How does a binder grip a surface where small apolar side chains and exposed backbone lie among charged residues? It has to fit closely while finding partners for the polar groups it covers. That is the problem this site on the acyl carrier protein from Yinghuangia sets for a nanobody.

The target sequence: MNAPFGYEELSSLMKATAGIAADPLEMAANPESSFADFGLDSLGLMAIVAEIEHNYGTPLGPDAENRKSPREFVELVNSQLTSGV

The starting nanobody: QVQLVESGGGLVQAGGSLRLSCGASGTISDTSANGWYRQASGKQRELVASIDDLDYAAYADSVKGRFTISRDNAKNTVYLQMNSLKPEDTAVYYCKARVLEDGSYKDYWGQGTQVTVSS

Folding the sequences together gives this model.
């Protein structure tokens, strides 16, 4: 139907794991933005990676925590979810 | 140099549908994101739908489930399919393109198309 992981899913995880209210519209409209621009630090990103791996049962690889932007992160997550299936 | 032109607006009864199109009049190379905004009389312009260069889209809560943004890269055209229209959707709708030009991000806007939803 749609990609398994998009900006709305990422926004929900940022709120649930790091308490950050980031608008998925802003992420889609500003793909050049970094996680830091939305207030997410590296520790917060590590928590999101762990949550995705836990919920989807799919490892994201060692570089997931190094993706600096929501756009790069969404792209990586979807590539792992589709290749792992 | 580059101009965006909206089309497809008009008068429609509540519950109806319209499909807005946004075409570019010049060459646009590195579009990073496209968006549809609307501005009702006496209100601030609001972003209602956005799509990035990987086709990941997001929507304002007020239109979620009713509006769909899409792109046709071959035609260099962006669409907004608006279903189940309500009188509160009445507004001037603007398309925007965010483009990487010469190492800088630039925003291009259309002139707007009026959508009027009658009860």
């Amino acid at each position: 139907m749609n990609a398994p992981f998009g900006y709305e899913e990422l926004s929900s995880l940022m709120k649930a794991t790091a308490g950050i209210a980031a608008d998925p519209l802003e992420m889609a409209a500003n793909p050049e933005s970094s996680f830091a621009d939305f207030g997410l630090d590296s520790l917060g990103l590590m928590a999101i990676v762990a949550e995705i791996e836990h919920n989807y049962g799919t490892p994201l690889g060692p570089d997931a925590e190094n993706r600096k932007s929501p756009r790069e992160f969404v792209e990586l997550v979807n590539s792992q979810l589709t290749s792992g299936v | 140099q580059v101009q965006l032109v909206e089309s497809g607006g008009g008068l429609v009864q509540a519950g109806g549908s319209l499909r807005l199109s946004c075409g570019a009049s010049g060459t646009i190379s590195d579009t990073s994101a496209n968006g549809w905004y609307r501005q009702a009389s006496g209100k601030q312009r609001e972003l209602v739908a956005s799509i990035d260069d990987l086709d990941y889209a997001a929507y304002a809560d007020s239109v979620k489930g009713r509006f769909t943004i899409s792109r046709d890269n071959a035609k260099n055209t962006v669409y907004l399919q608006m279903n189940s229209l309500k009188p509160e959707d009445t507004a001037v709708y603007y398309c925007k393109a965010r483009v990487l030009e010469d190492g800088s991000y630039k925003d291009y806007w259309g002139q707007g198309t009026q959508v009027t939803v009658s009860s």

Numbering is sequential along each chain and follows no antibody scheme. Every structure and outcome here is computed rather than measured. Each step mutates the best design so far, called the incumbent.

In the binder's CDR2, Asp52 hydrogen-bonds to target Tyr7 and rests against Tyr7 and Pro31, while Leu54 lies on target Arg71 and Glu75. Following D52P and L54F, how does the binder compare with the incumbent?

It is predicted to bind far worse, and no reliable pose emerges. Proline removes the hydrogen-bonding side chain and constrains the loop, which may be the cause, though phenylalanine's bulk could contribute.

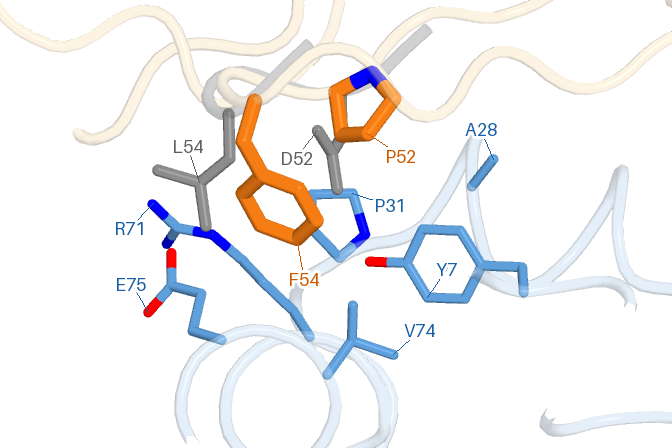
D52P and L54F near target Tyr7, Pro31, Arg71 and Glu75, with old side chains gray, new ones orange and target residues blue. Throughout, dashed lines are the polar contacts of just the one model drawn; the discussion ignores those that don't recur across predictions.

Binder Ser32, in CDR1, grazes target Pro31 and Glu32. Binder Ser50, in CDR2, sits against target Ala28 and Ala29, hydrogen-bonding to the latter's backbone. Would S32L with S50F be a gain or a loss?

A large predicted loss. The binder cannot be placed with confidence, perhaps because a phenyl ring finds no room so near the target helix.

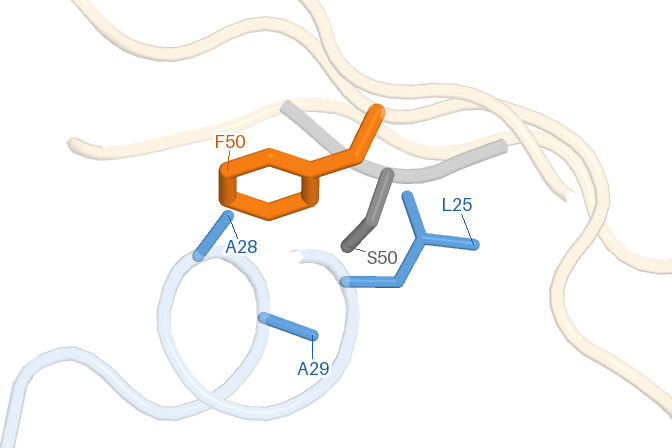
S50F beside target Leu25, Ala28 and Ala29.

Binder Tyr56, in CDR2, touches target Ala3, Tyr7 and Val74 and hydrogen-bonds to Asn78, whereas Asp107 in CDR3 has no steady contact. Do Y56I and D107N help or harm binding?

They help, by prediction, and both are carried forward. Ile56 gives up target Asn78 but adds Gly6, and binder Ser50 gains a hydrogen bond to the target's Ala28 backbone. A compact, branched side chain may fit this largely apolar patch better, although removing a negative charge at 107 could also suit an acidic target.

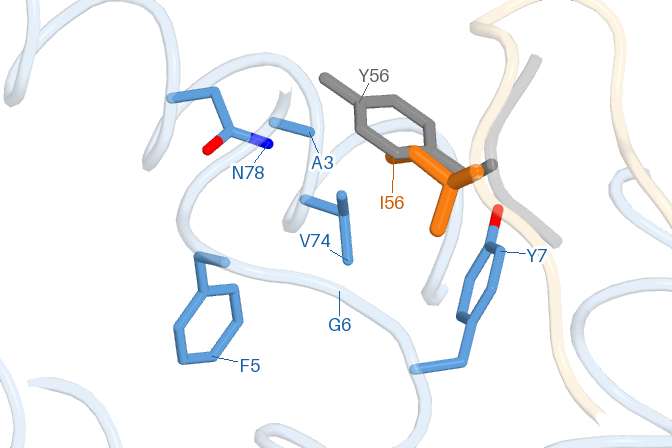
Y56I among target Ala3, Gly6, Tyr7, Val74 and Asn78.

Binder Asp52 bonds to target Tyr7, and its CDR2 neighbour Asp53 forms a salt bridge with target Arg71. How would D52L and D53K change the interaction?

They are expected to weaken it greatly. No dependable pose is found, but leucine cannot keep the hydrogen bond, and lysine would probably face a like charge in Arg71.

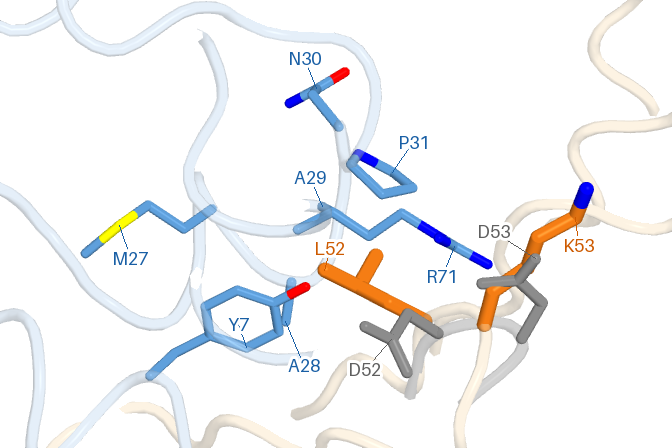
D52L and D53K laid onto the earlier design's pose, near target Tyr7, Pro31 and Arg71.

In the binder's CDR2, Asp55 has no lasting contact and Tyr59 skims target Glu8 and Leu25. In CDR3, Tyr105 leans on target Glu32. Could D55S, Y59D and Y105W weaken the interaction?

Yes, the prediction is weaker binding. Trp105 reaches target Pro31 as well as Glu32, and contacts shift around binder positions 50 to 53, but Asp59 lands near target Glu8. Repulsion between those carboxylates may outweigh the extra packing.

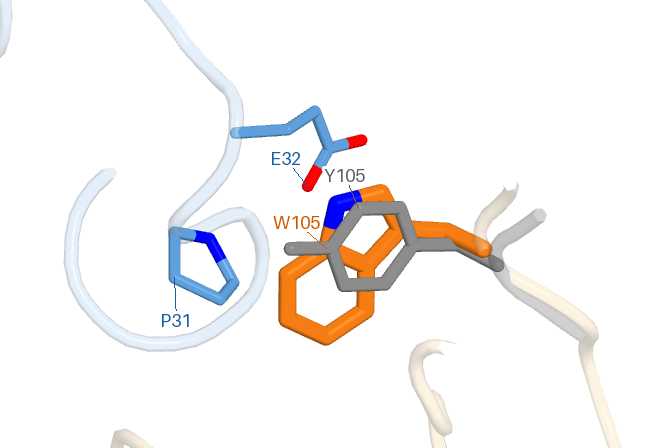
Y105W beside target Pro31 and Glu32.

In CDR1, binder Ser32 brushes target Pro31, and binder Ala33 rests on target Ala29 and Pro31. After S32G and A33S, how does binding compare with the incumbent's?

It is predicted to be better, and this becomes the incumbent. Ser33 hydrogen-bonds to the target's Ala29 backbone, while Gly32 remains marginal. Binder Tyr105 picks up target Pro31 as binder Asp52 releases it, and binder Ser50 loses its bond to target Ala28. A small hydroxyl pairing with exposed backbone is a plausible benefit, though glycine's flexibility may share the credit.

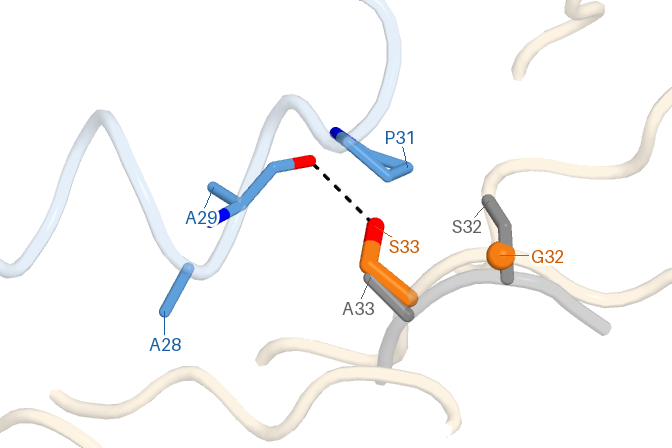
S32G and A33S near target Ala28, Ala29 and Pro31.

Binder Leu54 covers target Arg71 and Glu75, and binder Ile56 meets target Gly6, Tyr7 and Val74. Would L54H with I56L be a gain or a loss?

A computed loss. His54 keeps only Glu75, and Leu56 no longer touches Gly6. Both side chains seem to match the surface less well, even though leucine is about as hydrophobic as isoleucine.

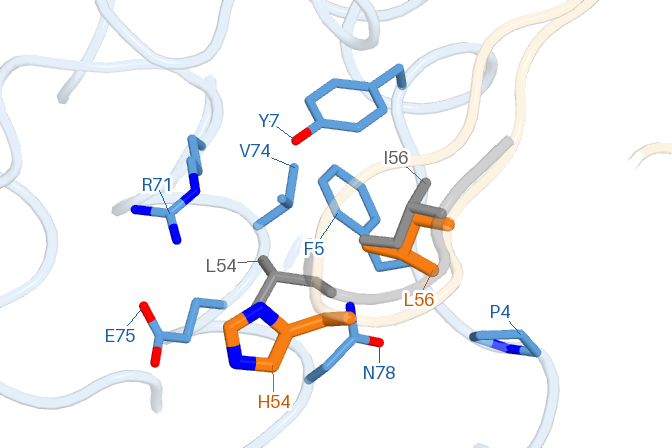
L54H and I56L near target Tyr7, Arg71, Val74 and Glu75.

Binder Gly32 scarcely reaches target Pro31, while binder Ile56 sits on target Gly6, Tyr7 and Val74. Do G32S and I56Y, which restore the starting residues, help or harm?

They harm predicted binding. Tyr56 regains its hydrogen bond to target Asn78 but misses Gly6, and target Pro31 passes from binder Tyr105 back to Asp52. An added hydrogen bond apparently need not mean a better fit, though either mutation could be responsible.

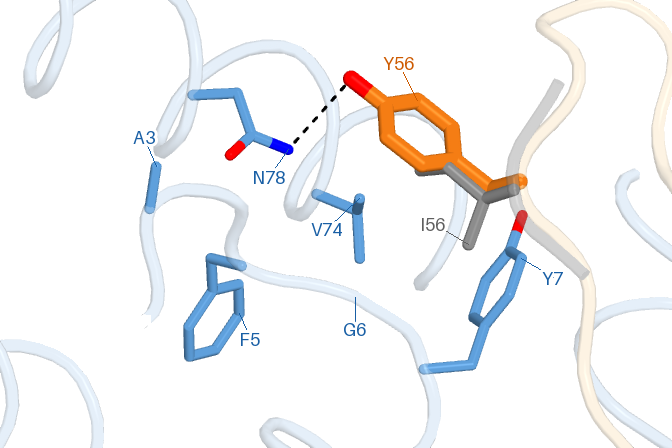
I56Y among target Gly6, Tyr7, Val74 and Asn78.

Binder Leu54 lies along target Arg71 and Glu75, and Arg98 in CDR3 forms a salt bridge with target Glu32. How would L54I and R98T change the interaction?

They would weaken it sharply, according to the model. Ile54 retains both contacts, whereas Thr98 loses the salt bridge and only grazes target Ala29. The missing charge pair is therefore the likelier cause.

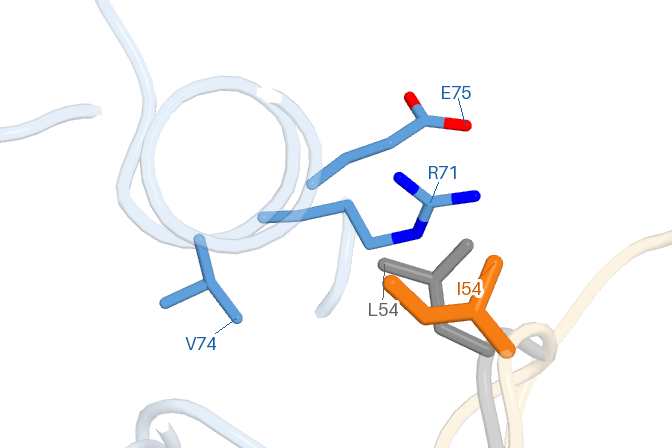
L54I beside target Arg71, Val74 and Glu75.

Binder Ser33 bonds to the target's Ala29 backbone. In CDR2, Ala58 nestles against target Pro24 and Leu25, and Tyr59 lightly touches target Glu8 and Leu25. Could S33L, A58P and Y59W weaken the interaction?

Yes, predicted binding falls steeply, with no trustworthy pose. Leucine lacks serine's hydroxyl and proline may distort the binder's strand, but the three effects cannot be separated.

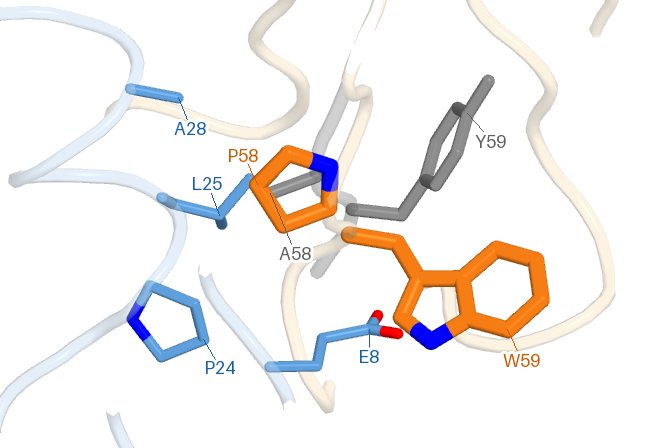
A58P and Y59W near target Glu8, Pro24 and Leu25.

Binder Ser50 rests on target Ala28 and Ala29, while neither Asp55 in CDR2 nor Lys96 in CDR3 holds a steady contact. Following S50A, D55G and K96R, how does the binder compare with the incumbent?

It is modelled to bind better, and all three mutations are kept. Ala50 preserves the packing and Gly55 stays out of contact. Arg96 hydrogen-bonds to the target's Ala29 backbone, and binder Ser33 adds a bond to that of Ala28. Arginine's reach may let it satisfy an exposed carbonyl, while alanine plausibly suits its apolar neighbours.

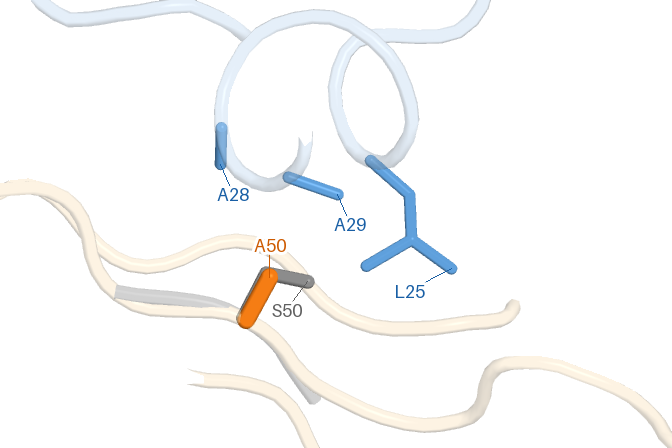
S50A beside target Leu25, Ala28 and Ala29.

Binder Asp52 hydrogen-bonds to target Tyr7, and binder Leu54 spans target Arg71 and Glu75. Would D52V with L54N be a gain or a loss?

A heavy loss is predicted. Val52 touches target Tyr7, Ala28 and Arg71 without the hydrogen bond, and Asn54 bonds to target Glu75 but leaves Arg71. Binder Asp53 now sits near the like charge of Glu75, Ser33 loses its bond to target Ala29, and Ile56 slips off target Gly6. The new contacts seem a poor exchange for this wider disturbance.

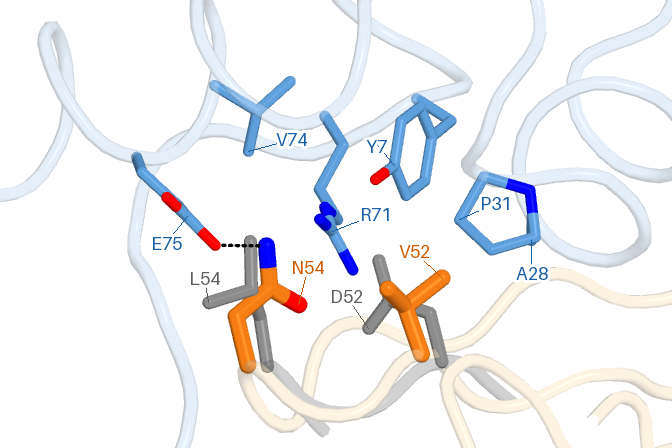
D52V and L54N near target Tyr7, Ala28, Arg71 and Glu75.

Binder Asp52 engages target Tyr7, and binder Ala58 fits against target Pro24 and Leu25. Do D52S and A58I help or harm?

They do great harm to computed binding, and the pose is uncertain. Serine may be too short to replace the carboxylate, or isoleucine too large for alanine's space.

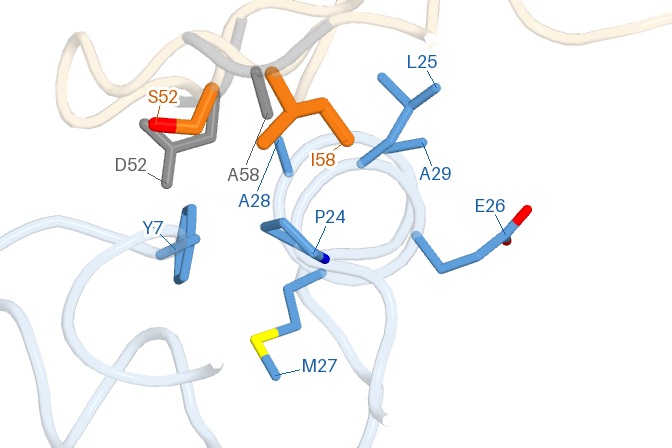
D52S and A58I laid onto the earlier design's pose, near target Tyr7, Pro24 and Leu25.

The binder's Asp52 and Asp53 pair with target Tyr7 and Arg71, respectively. How would D52W and D53Y change the interaction?

They are predicted to weaken it severely. Without a credible pose the reason is an inference: two large rings replace two short acids, forfeiting the salt bridge and probably crowding the site.

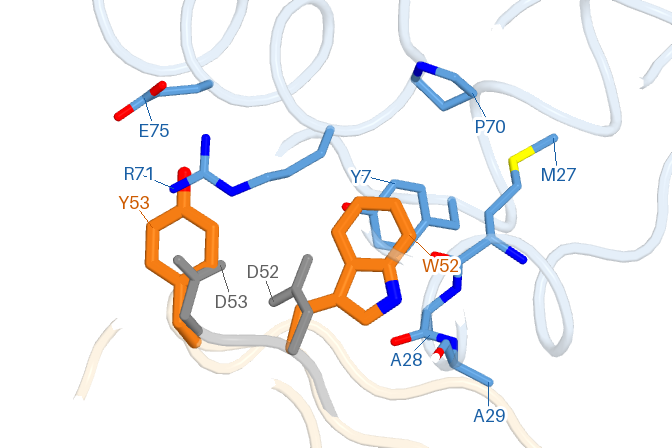
D52W and D53Y laid onto the earlier design's pose, near target Tyr7, Arg71 and Glu75.

Binder Ser33 bonds to the target backbone at Ala28 and Ala29, Asp53 pairs with target Arg71, and Ala58 touches target Pro24 and Leu25. Could S33Y, D53Y and A58F weaken the interaction?

Yes, and the expected drop is large. No convincing arrangement is found. Aromatic rings where small residues approach closely would plausibly push the partners apart.

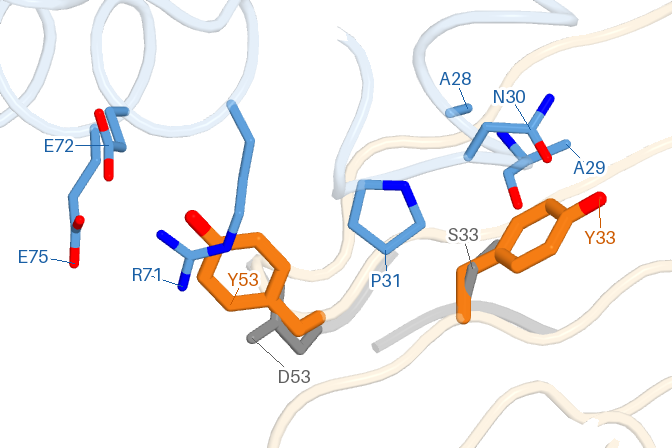
S33Y and D53Y laid onto the earlier design's pose, near target Ala28, Ala29 and Arg71.

Binder Ala50 lies on target Ala28 and Ala29, Asp53 bridges to target Arg71, and Ile56 covers target Gly6, Tyr7 and Val74. After A50Y, D53Q and I56Y, how does binding compare with the incumbent's?

It is far worse in the prediction, with the pose unresolved. Earlier designs accommodate Tyr56, so suspicion falls more on bulk at 50 and the lost charge at 53.

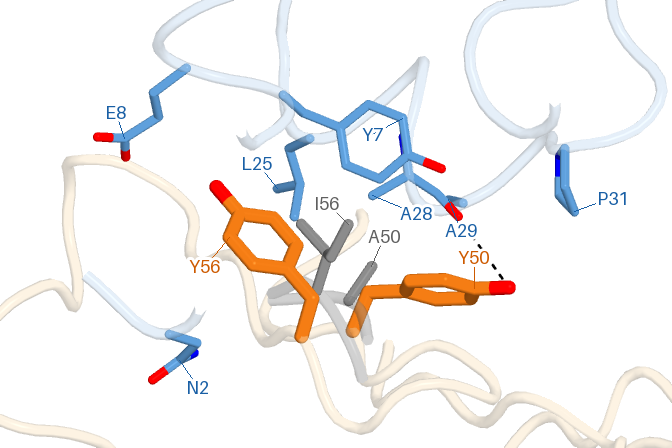
A50Y and I56Y near target Tyr7, Leu25, Ala28 and Ala29.

Binder Gly32 just reaches target Pro31, Asp52 bonds to target Tyr7, and Arg96 bonds to the target's Ala29 backbone. Would G32P, D52W and R96L be a gain or a loss?

A large modelled loss, with no reliable placement. Two hydrogen-bonding partners are replaced and proline stiffens CDR1, any of which might explain it.

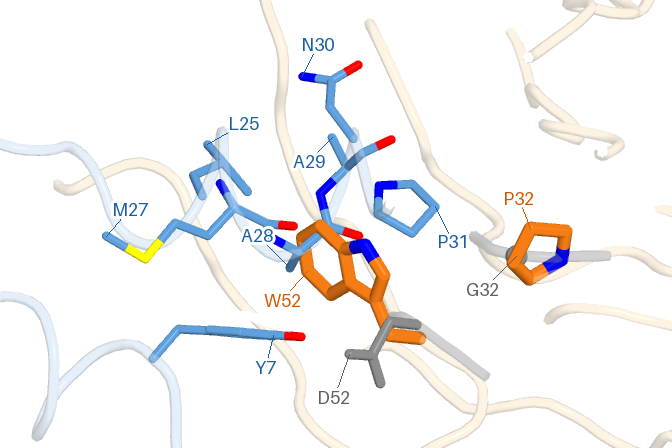
G32P and D52W laid onto the earlier design's pose, near target Tyr7, Ala29 and Pro31.

Binder Asp52 holds its hydrogen bond to target Tyr7, and binder Leu54 rests on target Arg71 and Glu75. Do D52L and L54M help or harm?

They harm predicted binding badly, leaving no clear pose. Methionine is a fairly mild substitute for leucine, so losing the aspartate is the more probable cause.

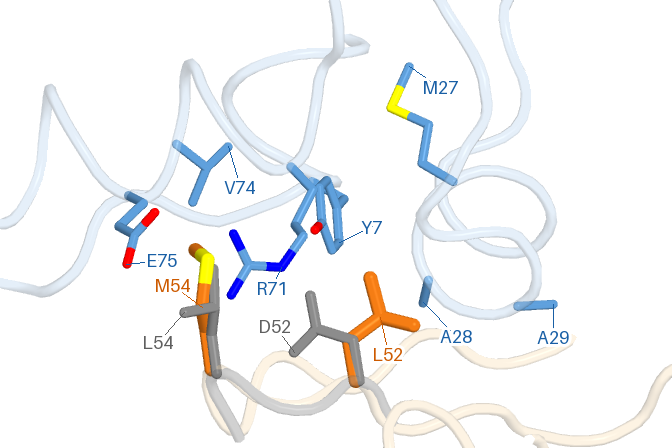
D52L and L54M laid onto the earlier design's pose, near target Tyr7, Arg71 and Glu75.

The best design overall carries S32G, A33S, S50A, D55G, Y56I, K96R and D107N. It is predicted to bind far better than the starting nanobody, with a confidently modelled interface.

Its sequence: QVQLVESGGGLVQAGGSLRLSCGASGTISDTGSNGWYRQASGKQRELVAAIDDLGIAAYADSVKGRFTISRDNAKNTVYLQMNSLKPEDTAVYYCRARVLEDGSYKNYWGQGTQVTVSS

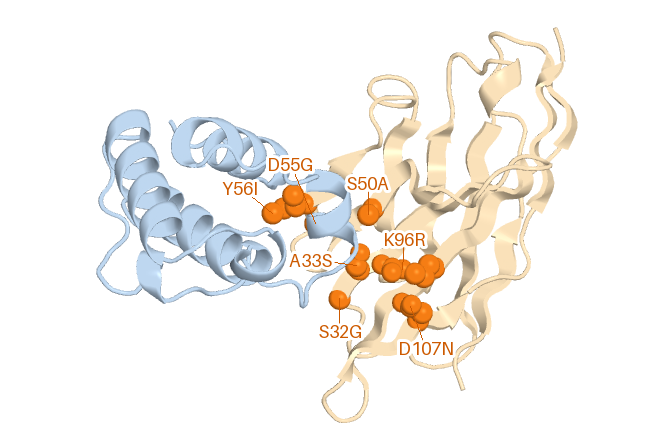
The whole final complex, with the target pale blue, the binder pale orange and side chains that differ from the start as orange spheres.

What, then, does this target want? Against its stretch from Pro24 to Ala29, the predictions favor small binder residues: alanine at 50 and 58, and a serine at 33 that bonds to backbone. Binder Arg96 adds another backbone bond, and framework Leu47 covers target Leu25. Around this patch they favor matched polar partners, with binder Asp52 on target Tyr7, Asp53 on Arg71, Arg98 on Glu32 and framework Lys64 on Glu8. Further packing comes from binder Leu54 across target Arg71 and Glu75, Ile56 on target Gly6, Tyr7 and Val74, and Tyr105 on target Pro31 and Glu32.

The predictions disfavor bulk at binder positions 33, 50 and 58, an acid at 59 beside target Glu8, and replacing binder Asp52, Asp53, Leu54 or Arg98. Because every step combines mutations, these preferences are inferred from combinations, and none is isolated to a single residue.